# Shaping a minibinder against a START domain-containing protein

The target is a START domain-containing protein from Flavobacteriaceae.

Target sequence: MKLVLITLIVINSFLQSNWELKKEKDGIKVYLTKSDDSKIKTFKVETFVKAKPREIADAVVDLENNYKWFVNVEKAELLEQLGTDEFVFKQVIQVPFPFKDREVIEYCVVKELPNGVVRIDLKEDSTFIPVSDDYVRMPISRGYWILTPSGDGTDIEYSFLADPGGNIPAWLANQFIVSNPFKTIKGLREYLKN

Starting binder: SKAEKRAKIAEAQRLIREIIANINRPGGAEKPMEQYLALFEVLASDDFDFSMDDGDEDDFELVDELIDLQVELRVRIKEALAAQ

The two are predicted to dock like this:
């Protein structure tokens, strides 16, 4: 019993410590780690923003306006409202020309947790609607936001695995997954100032 | 060589800027677009594989600028088509 428990704890610690810092600027840190089920790496962004957790969450799930600060996306489309904080949406992801743009179908849940923490979970729901010839449907698109009260603001942890599918070369895709979230968080900060 | 790969990335940036500058002139973007698409086949090939593992900050910025221009080009093409 005790040896098995200690072994499981040690294994989890090793897995969590494999994040590699790729960019740190303006109080924003971007990390990458290898993904279990994709050759595309998972990113994690850590930063602090002077806004309340729910204000940030509302900006993230504002499907009508989040394209204004979330880089390289078109306006989202609500597909189905399942509950107050549970829904499915479609969003087009703009990729380097001349690759065909991507679409993602996301299932999203917002949860208010103890101590004022807000969590947003997202995962692909790729069969929710038929595939269109206009876009490449992303096979994997899942992650989370964790918004933790901290002093006069919020500590943000934003992590995502976004596999674009198709024939985008890995060297270009892996640069995109550092640059986009960094710029998106900068955009969020500016958006929340207004 | 990596220097030759850098030069190809920089040329792609130059071509995209030329396309954007001429996109609203009839026929003005055709030649640079043809040149860019031919170069892009090289950039997307298995042999190109521009490595970022050495952590060169200038290489990071070079590729980041290319991506920004490539996404801007898609937006500008959509705008030019919608204006017709």
């Amino acid at each position: 019993m005790k040896l098995v428990l200690i072994t499981l704890i040690v294994i989890n610690s090793f897995l969590q410590s494999n994040w590699e810092l790729k960019k740190e600027k303006d109080g924003i840190k971007v990390y990458l780690t290898k993904s279990d089920d994709s050759k595309i790496k998972t990113f994690k962004v850590e930063t602090f923003v002077k806004a309340k957790p729910r204000e940030i969450a509302d900006a993230v799930v504002d499907l009508e306006n989040n394209y204004k600060w979330f880089v390289n996306v078109e306006k989202a489309e609500l597909l189905e409202q399942l509950g107050t904080d549970e829904f499915v949406f479609k969003q087009v992801i703009q990729v380097p020309f001349p690759f065909k743009d991507r679409e993602v179908i996301e299932y999203c849940v917002v949860k208010e947790l103890p101590n004022g923490v807000v969590r947003i979970d997202l995962k692909e729901d790729s069969t929710f609607i038929p595939v269109s010839d206009d876009y490449v449907r992303m096979p994997i698109s899942r992650g989370y936001w964790i918004l933790t009260p901290s002093g006069d603001g919020t500590d943000i942890e934003y992590s995502f695995l976004a596999d674009p599918g198709g024939n985008i070369p890995a060297w270009l895709a892996n640069q995109f997954i550092v640059s986009n979230p960094f710029k998106t968080i900068k955009g969020l900060r500016e958006y929340l100032k207004n | 060589s990596k220097a030759e790969k850098r030069a190809k990335i920089a040329e792609a940036q130059r071509l995209i800027r030329e396309i954007i500058a001429n996109i609203n002139r009839p026929g003005g973007a055709e030649k640079p677009m043809e040149q860019y698409l031919a170069l892009f086949e090289v950039l997307a090939s298995d042999d190109f594989d521009f490595s970022m593992d050495d952590g060169d900050e200038d290489d990071f910025e070079l590729v980041d600028e290319l991506i920004d221009l490539q996404v801007e080009l898609r937006v500008r093409i959509k705008e030019a088509l919608a204006a017709q």

All structures and effects here are computed predictions, judged at the binding interface rather than measured.

## 1. Positions 60 and 73

What happens when the starting binder, our first reference, takes F to Y at position 60 and L to K at position 73? Predicted binding is weaker. Binder F60 lies against target K23, Q175 and V178, whereas the tyrosine meets N174 in a shifted pose. The lysine only grazes target F97, which the leucine covered. Either replacement could be responsible.

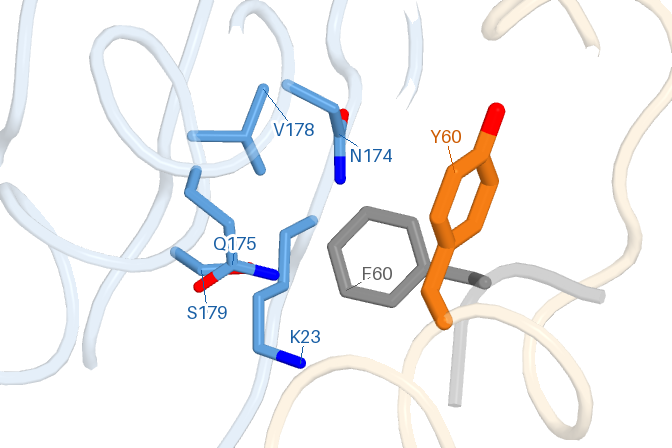
F to Y at position 60, with the old side chain gray, the new one orange and target residues, including K23, N174 and Q175, blue. Each close-up shows one of several predicted models, with close polar atoms joined by dashes; the text follows the consensus of the predictions, so the two can differ.

## 2. Positions 71 and 74

How about V to T at position 71 with R to V at position 74? The variant comes out far behind in the prediction. Threonine loses the valine's contacts with target N72 and V95. Binder V74 still touches target F97, but lacks the arginine's salt bridge to D101 and hydrogen bond to the F99 backbone, and the binder moves.

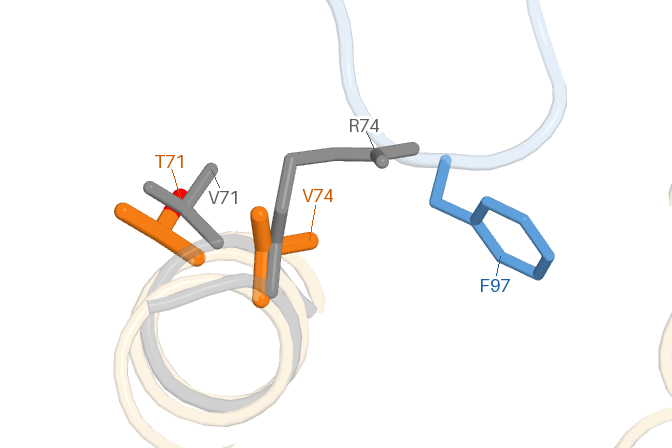
R to V at position 74 and V to T at position 71, superimposed in the new pose with target F97.

## 3. Positions 50 and 74

What follows from F to H at position 50 and R to M at position 74? Predicted binding is much weaker. The variant cannot be placed reliably, so its contacts are unknown. Methionine cannot reproduce the arginine's polar bonds, and histidine may suit target W171 less well than phenylalanine does.

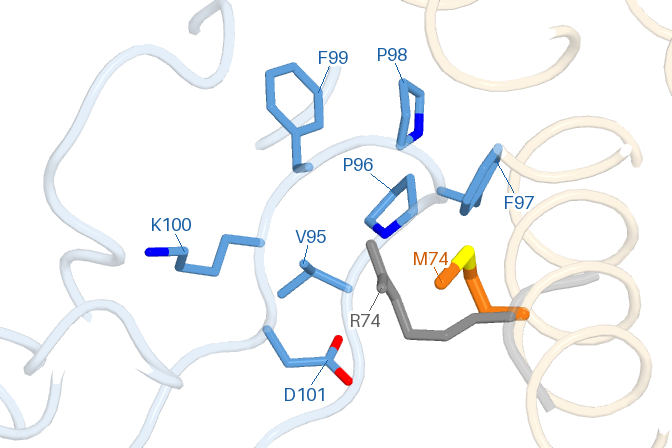
R to M at position 74, overlaid on the reference pose beside target V95 through D101.

## 4. Positions 70 and 74

Where do Q to I at position 70 and R to N at position 74 leave the binder? It is predicted to bind more weakly. Both new residues touch target P96, but the hydrogen bonds to the target backbone at F97 and F99 disappear, as does the D101 salt bridge. Packing alone seems a poor substitute along this loop.

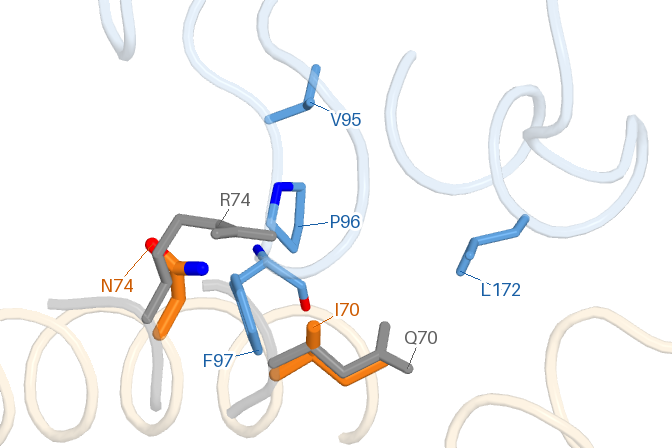
R to N at position 74 and Q to I at position 70, superimposed in the new pose near target P96 and F97.

## 5. Position 40

What does F to A at position 40 do on its own? Predicted binding is about the same, and the reference stays. Alanine keeps contact with target P98 while losing F99, suggesting that the ring contributes little in this design.

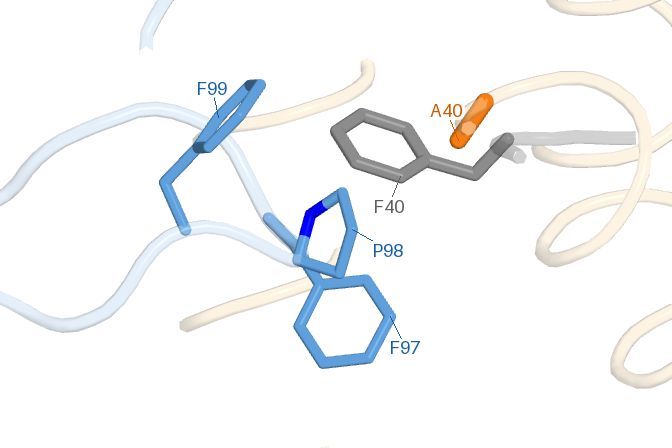
F to A at position 40, beside target F97, P98 and F99.

## 6. Position 71

And V to I at position 71? This variant comes out ahead in the prediction and becomes the reference. Isoleucine retains the contacts with target N72 and V95 and also reaches P96 and F176. Its extra carbon probably fills a nonpolar space between the target's loop and helix.

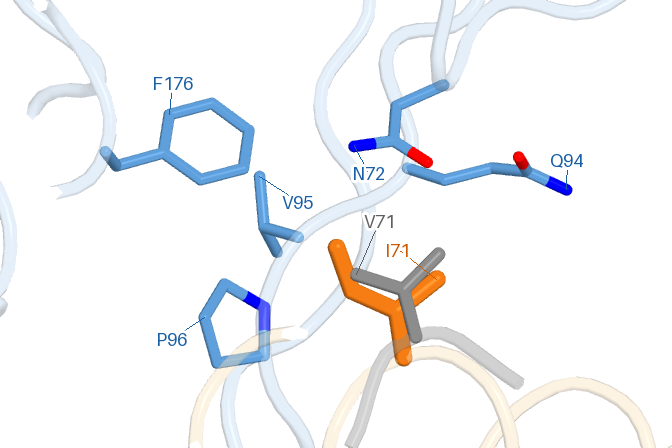
V to I at position 71, among target N72, V95, P96 and F176.

## 7. Positions 70, 75 and 77

What comes of Q to K at position 70, V to D at position 75 and I to Q at position 77? The variant is predicted to bind far more weakly, and no dependable pose emerges. In the reference, binder Q70 and I77 hold the target loop around F97, while binder V75 just brushes target Q94. Adding charge and polarity beside that greasy loop may be costly, though the replacements cannot be separated.

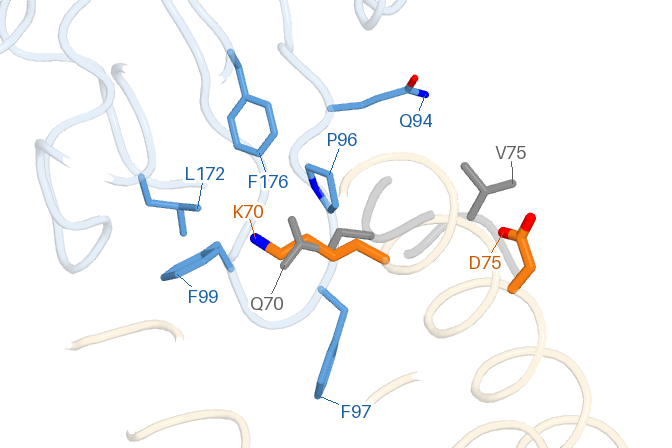
Q to K at position 70 and V to D at position 75, near target Q94, P96 and F97.

## 8. Position 74

How does R to Y at position 74 fare alone? Predicted binding is much weaker. With no trustworthy placement, we can only infer why: a rigid ring probably cannot follow the arginine's path to the target's F99 backbone, and it offers no charge to D101.

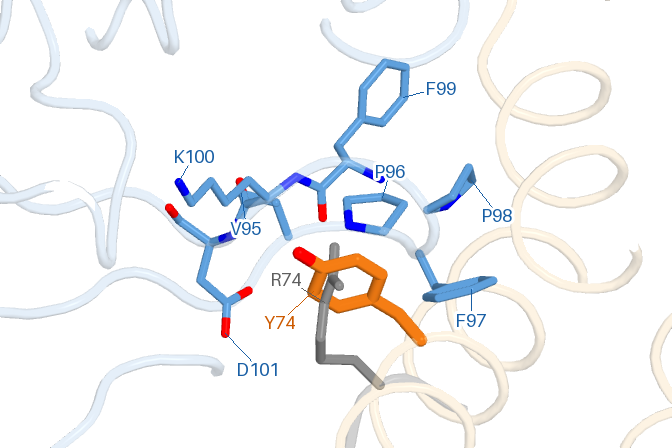
R to Y at position 74, overlaid on the reference pose near target F97, F99 and D101.

## 9. Positions 55 and 63

What if we combine G to Y at position 55 with V to A at position 63? The pair falls far behind in the prediction. The tyrosine skims target Q175, where glycine had no lasting contact. Alanine keeps Q175 but loses target W171, perhaps because it is too short, and contacts around target F97 and P98 also rearrange.

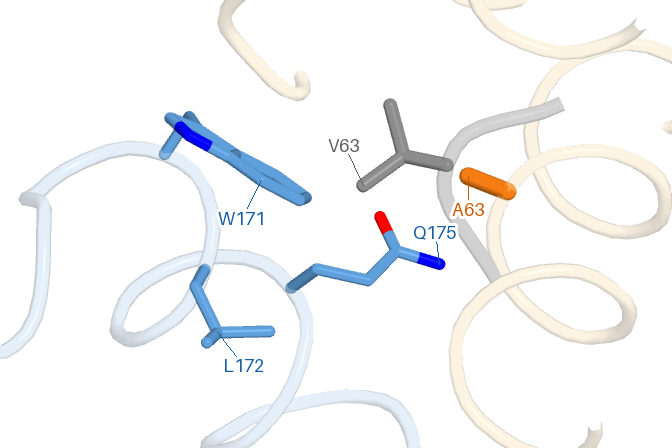
V to A at position 63, beside target W171, L172 and Q175.

## 10. Positions 37, 43 and 48

What would you expect from L to W at position 37, L to M at position 43 and F to E at position 48? Predicted binding is far weaker. The tryptophan adds contact with target F97, but two interactions with target W171 suffer. Binder M43 touches it without the former backbone hydrogen bond, and binder E48 hardly reaches it. A carboxylate is probably a poor stand-in for phenylalanine against that ring.

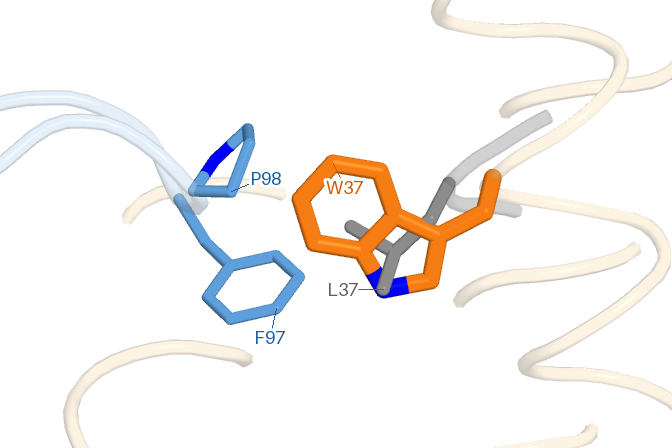
L to W at position 37, beside target F97 and P98.

## 11. Positions 48 and 68

Which way do F to I at position 48 and D to K at position 68 move things? The variant is predicted to bind much more weakly. Isoleucine still meets target W171, but the aspartate's salt bridge to target K183 is gone, and contacts elsewhere reshuffle. Repulsion between the two lysines is a plausible contributor.

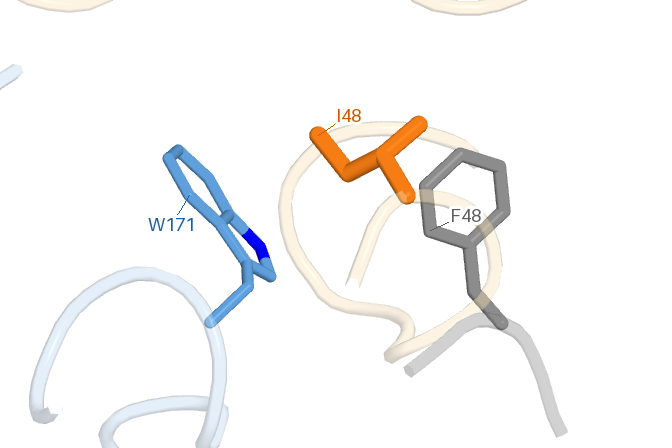
F to I at position 48, superimposed in the new pose beside target W171.

## 12. Positions 13, 55 and 74

What about Q to M at position 13, G to Y at position 55 and R to N at position 74? Predicted binding is stronger, and all three enter the reference. Position 13 makes no lasting target contact before or after, and the tyrosine lightly touches target W171 and Q175. Asparagine gives up the salt bridge to target D101, but stays against F97 and hydrogen bonds to the backbone of both V95 and F99.

That backbone pairing may explain the gain, although no variant isolates it. Binder N74 and Y55 each appeared earlier in variants that fell behind, so the surrounding sequence seems to matter.

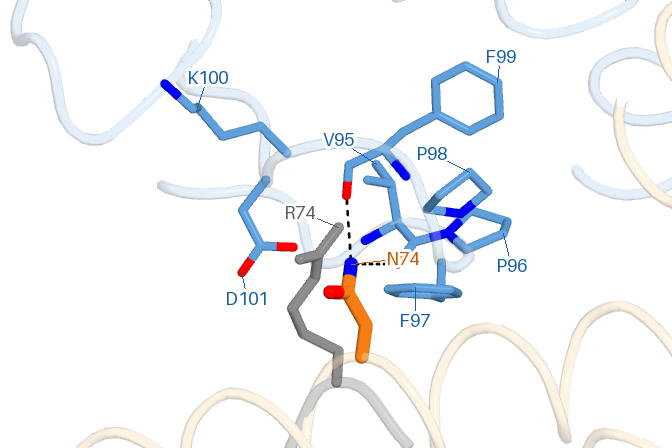
R to N at position 74, near target V95, F97, F99 and D101.

## 13. Positions 40 and 68

How does the reference respond to F to L at position 40 and D to Q at position 68? The variant lands far behind in the prediction. Leucine keeps target P98 but loses F99, P169 and L172, and neutral glutamine forms no salt bridge with target K183. Since alanine was tolerated at position 40, the lost charge is the likelier cause, though that comparison used an earlier reference.

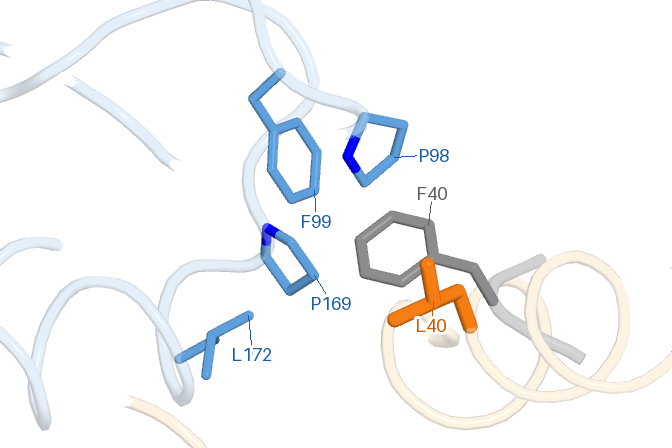
F to L at position 40, with target P98, F99, P169 and L172.

## 14. Positions 36 and 52

What is the effect of Y to F at position 36 with M to K at position 52? The variant is predicted to bind more tightly, and both replacements are carried forward. Phenylalanine rests on target F97 as tyrosine did, while lysine gives up the methionine's contacts with target K22, L32, N174, Q175 and V178. These contacts do not explain the gain.

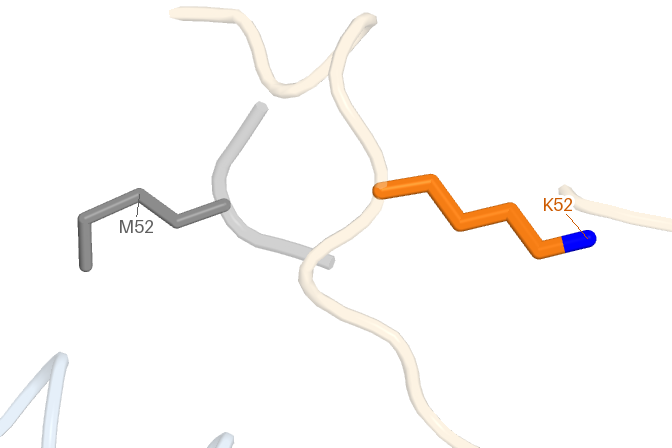
M to K at position 52, superimposed in the new pose, with no target residue near enough to draw.

## 15. Positions 70 and 71

Suppose we make Q to W at position 70 and I to Y at position 71: what then? Predicted binding is much weaker. Both rings find new partners, but the backbone-to-backbone hydrogen bond from position 70 to target F97 is lost, and binder F36 and L73 also leave F97. The added bulk may disturb the fit around the loop.

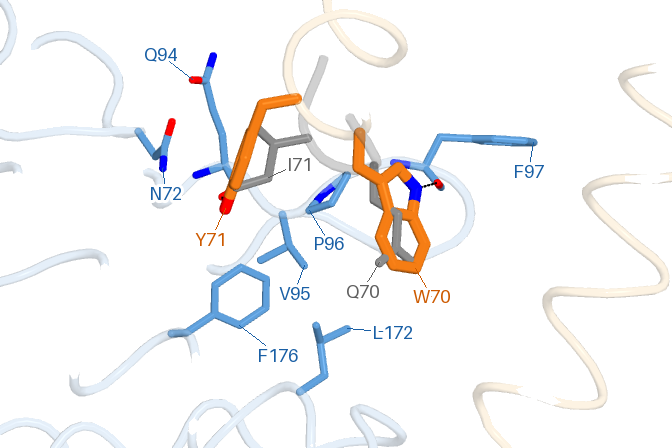
I to Y at position 71 and Q to W at position 70, near target Q94, P96, F97 and F176.

## 16. Positions 43 and 60

How do L to N at position 43 and F to E at position 60 compare with the reference? They come out far behind in the prediction. Glutamate gains a salt bridge to target K23 but loses the phenylalanine's hold on Q175 and V178. Position 43 loses its backbone hydrogen bond to target W171, and the binder shifts. The new charge pair apparently cannot make up for these losses.

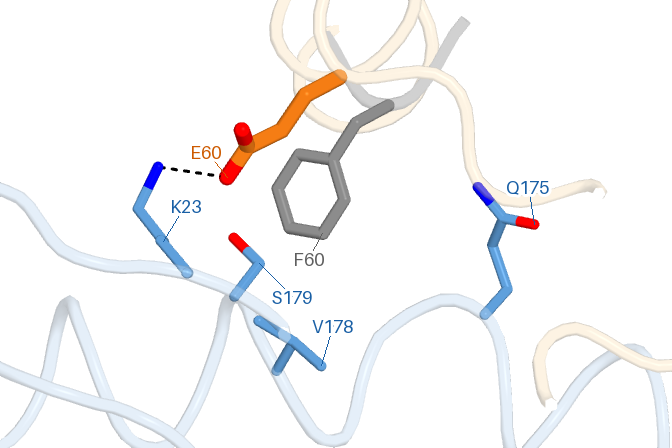
F to E at position 60, beside target K23, Q175 and V178.

## 17. Positions 40, 48 and 71

What results from F to R at position 40, F to M at position 48 and I to Y at position 71? The variant is predicted to bind far more weakly. Arginine keeps target P98 but loses F99 and L172, while methionine still touches W171. Tyrosine adds hydrogen bonds to target N72 and Q94, yet binder M33 and L37 come away from the target loop. Both variants with this tyrosine fall far behind, hinting that it is too large, though it is never tested alone.

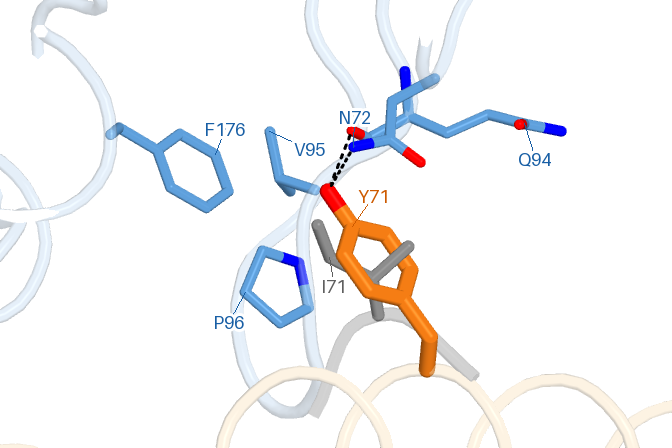
I to Y at position 71, among target N72, Q94, V95, P96 and F176.

## What the predictions favor

The best design is variant 14, with predicted binding far stronger than at the start. It carries Q to M at position 13, Y to F at position 36, M to K at position 52, G to Y at position 55, V to I at position 71 and R to N at position 74.

Final binder: SKAEKRAKIAEAMRLIREIIANINRPGGAEKPMEQFLALFEVLASDDFDFSKDDYDEDDFELVDELIDLQIELNVRIKEALAAQ

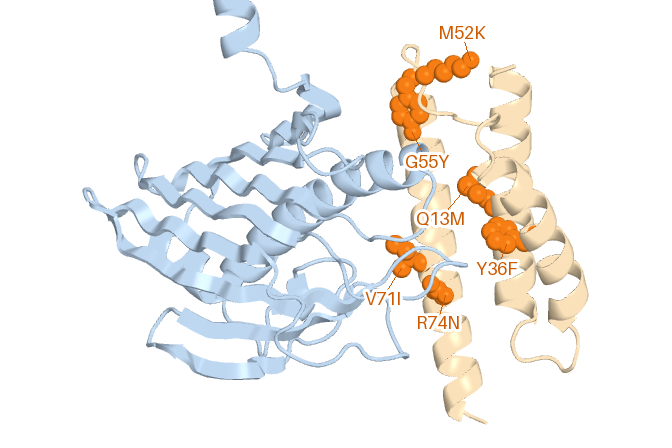
The final complex, with the target pale blue, the binder pale orange and side chains that differ from the start as orange spheres.

Around the target loop from V95 to F99, the predictions favor nonpolar cover combined with hydrogen bonds to the backbone. Binder M33, F36, L37, L73 and I77 surround target F97, while binder Q70 and N74 supply the bonds. Position 71 suits a medium, branched hydrophobic residue, and isoleucine there is the only gain traced to a single replacement.

Along the target helix, they favor aromatic or aliphatic side chains: binder F48, F50 and V63 against target W171, and binder F60 and I67 against target Q175. The backbone of binder L43 also bonds to W171. Acidic residues at binder positions 64 and 68 complement target K183.

The predictions argue against tyrosine at binder position 74. Less certainly, because the replacements came in combinations, they also disfavor large rings at 70 and 71, loss of the negative charge at 68, a smaller residue at 63, and charged or polar residues at 48, 60, 73 and 77. Across these variants, new contacts seem to count for little when they loosen the hold on target F97 or W171.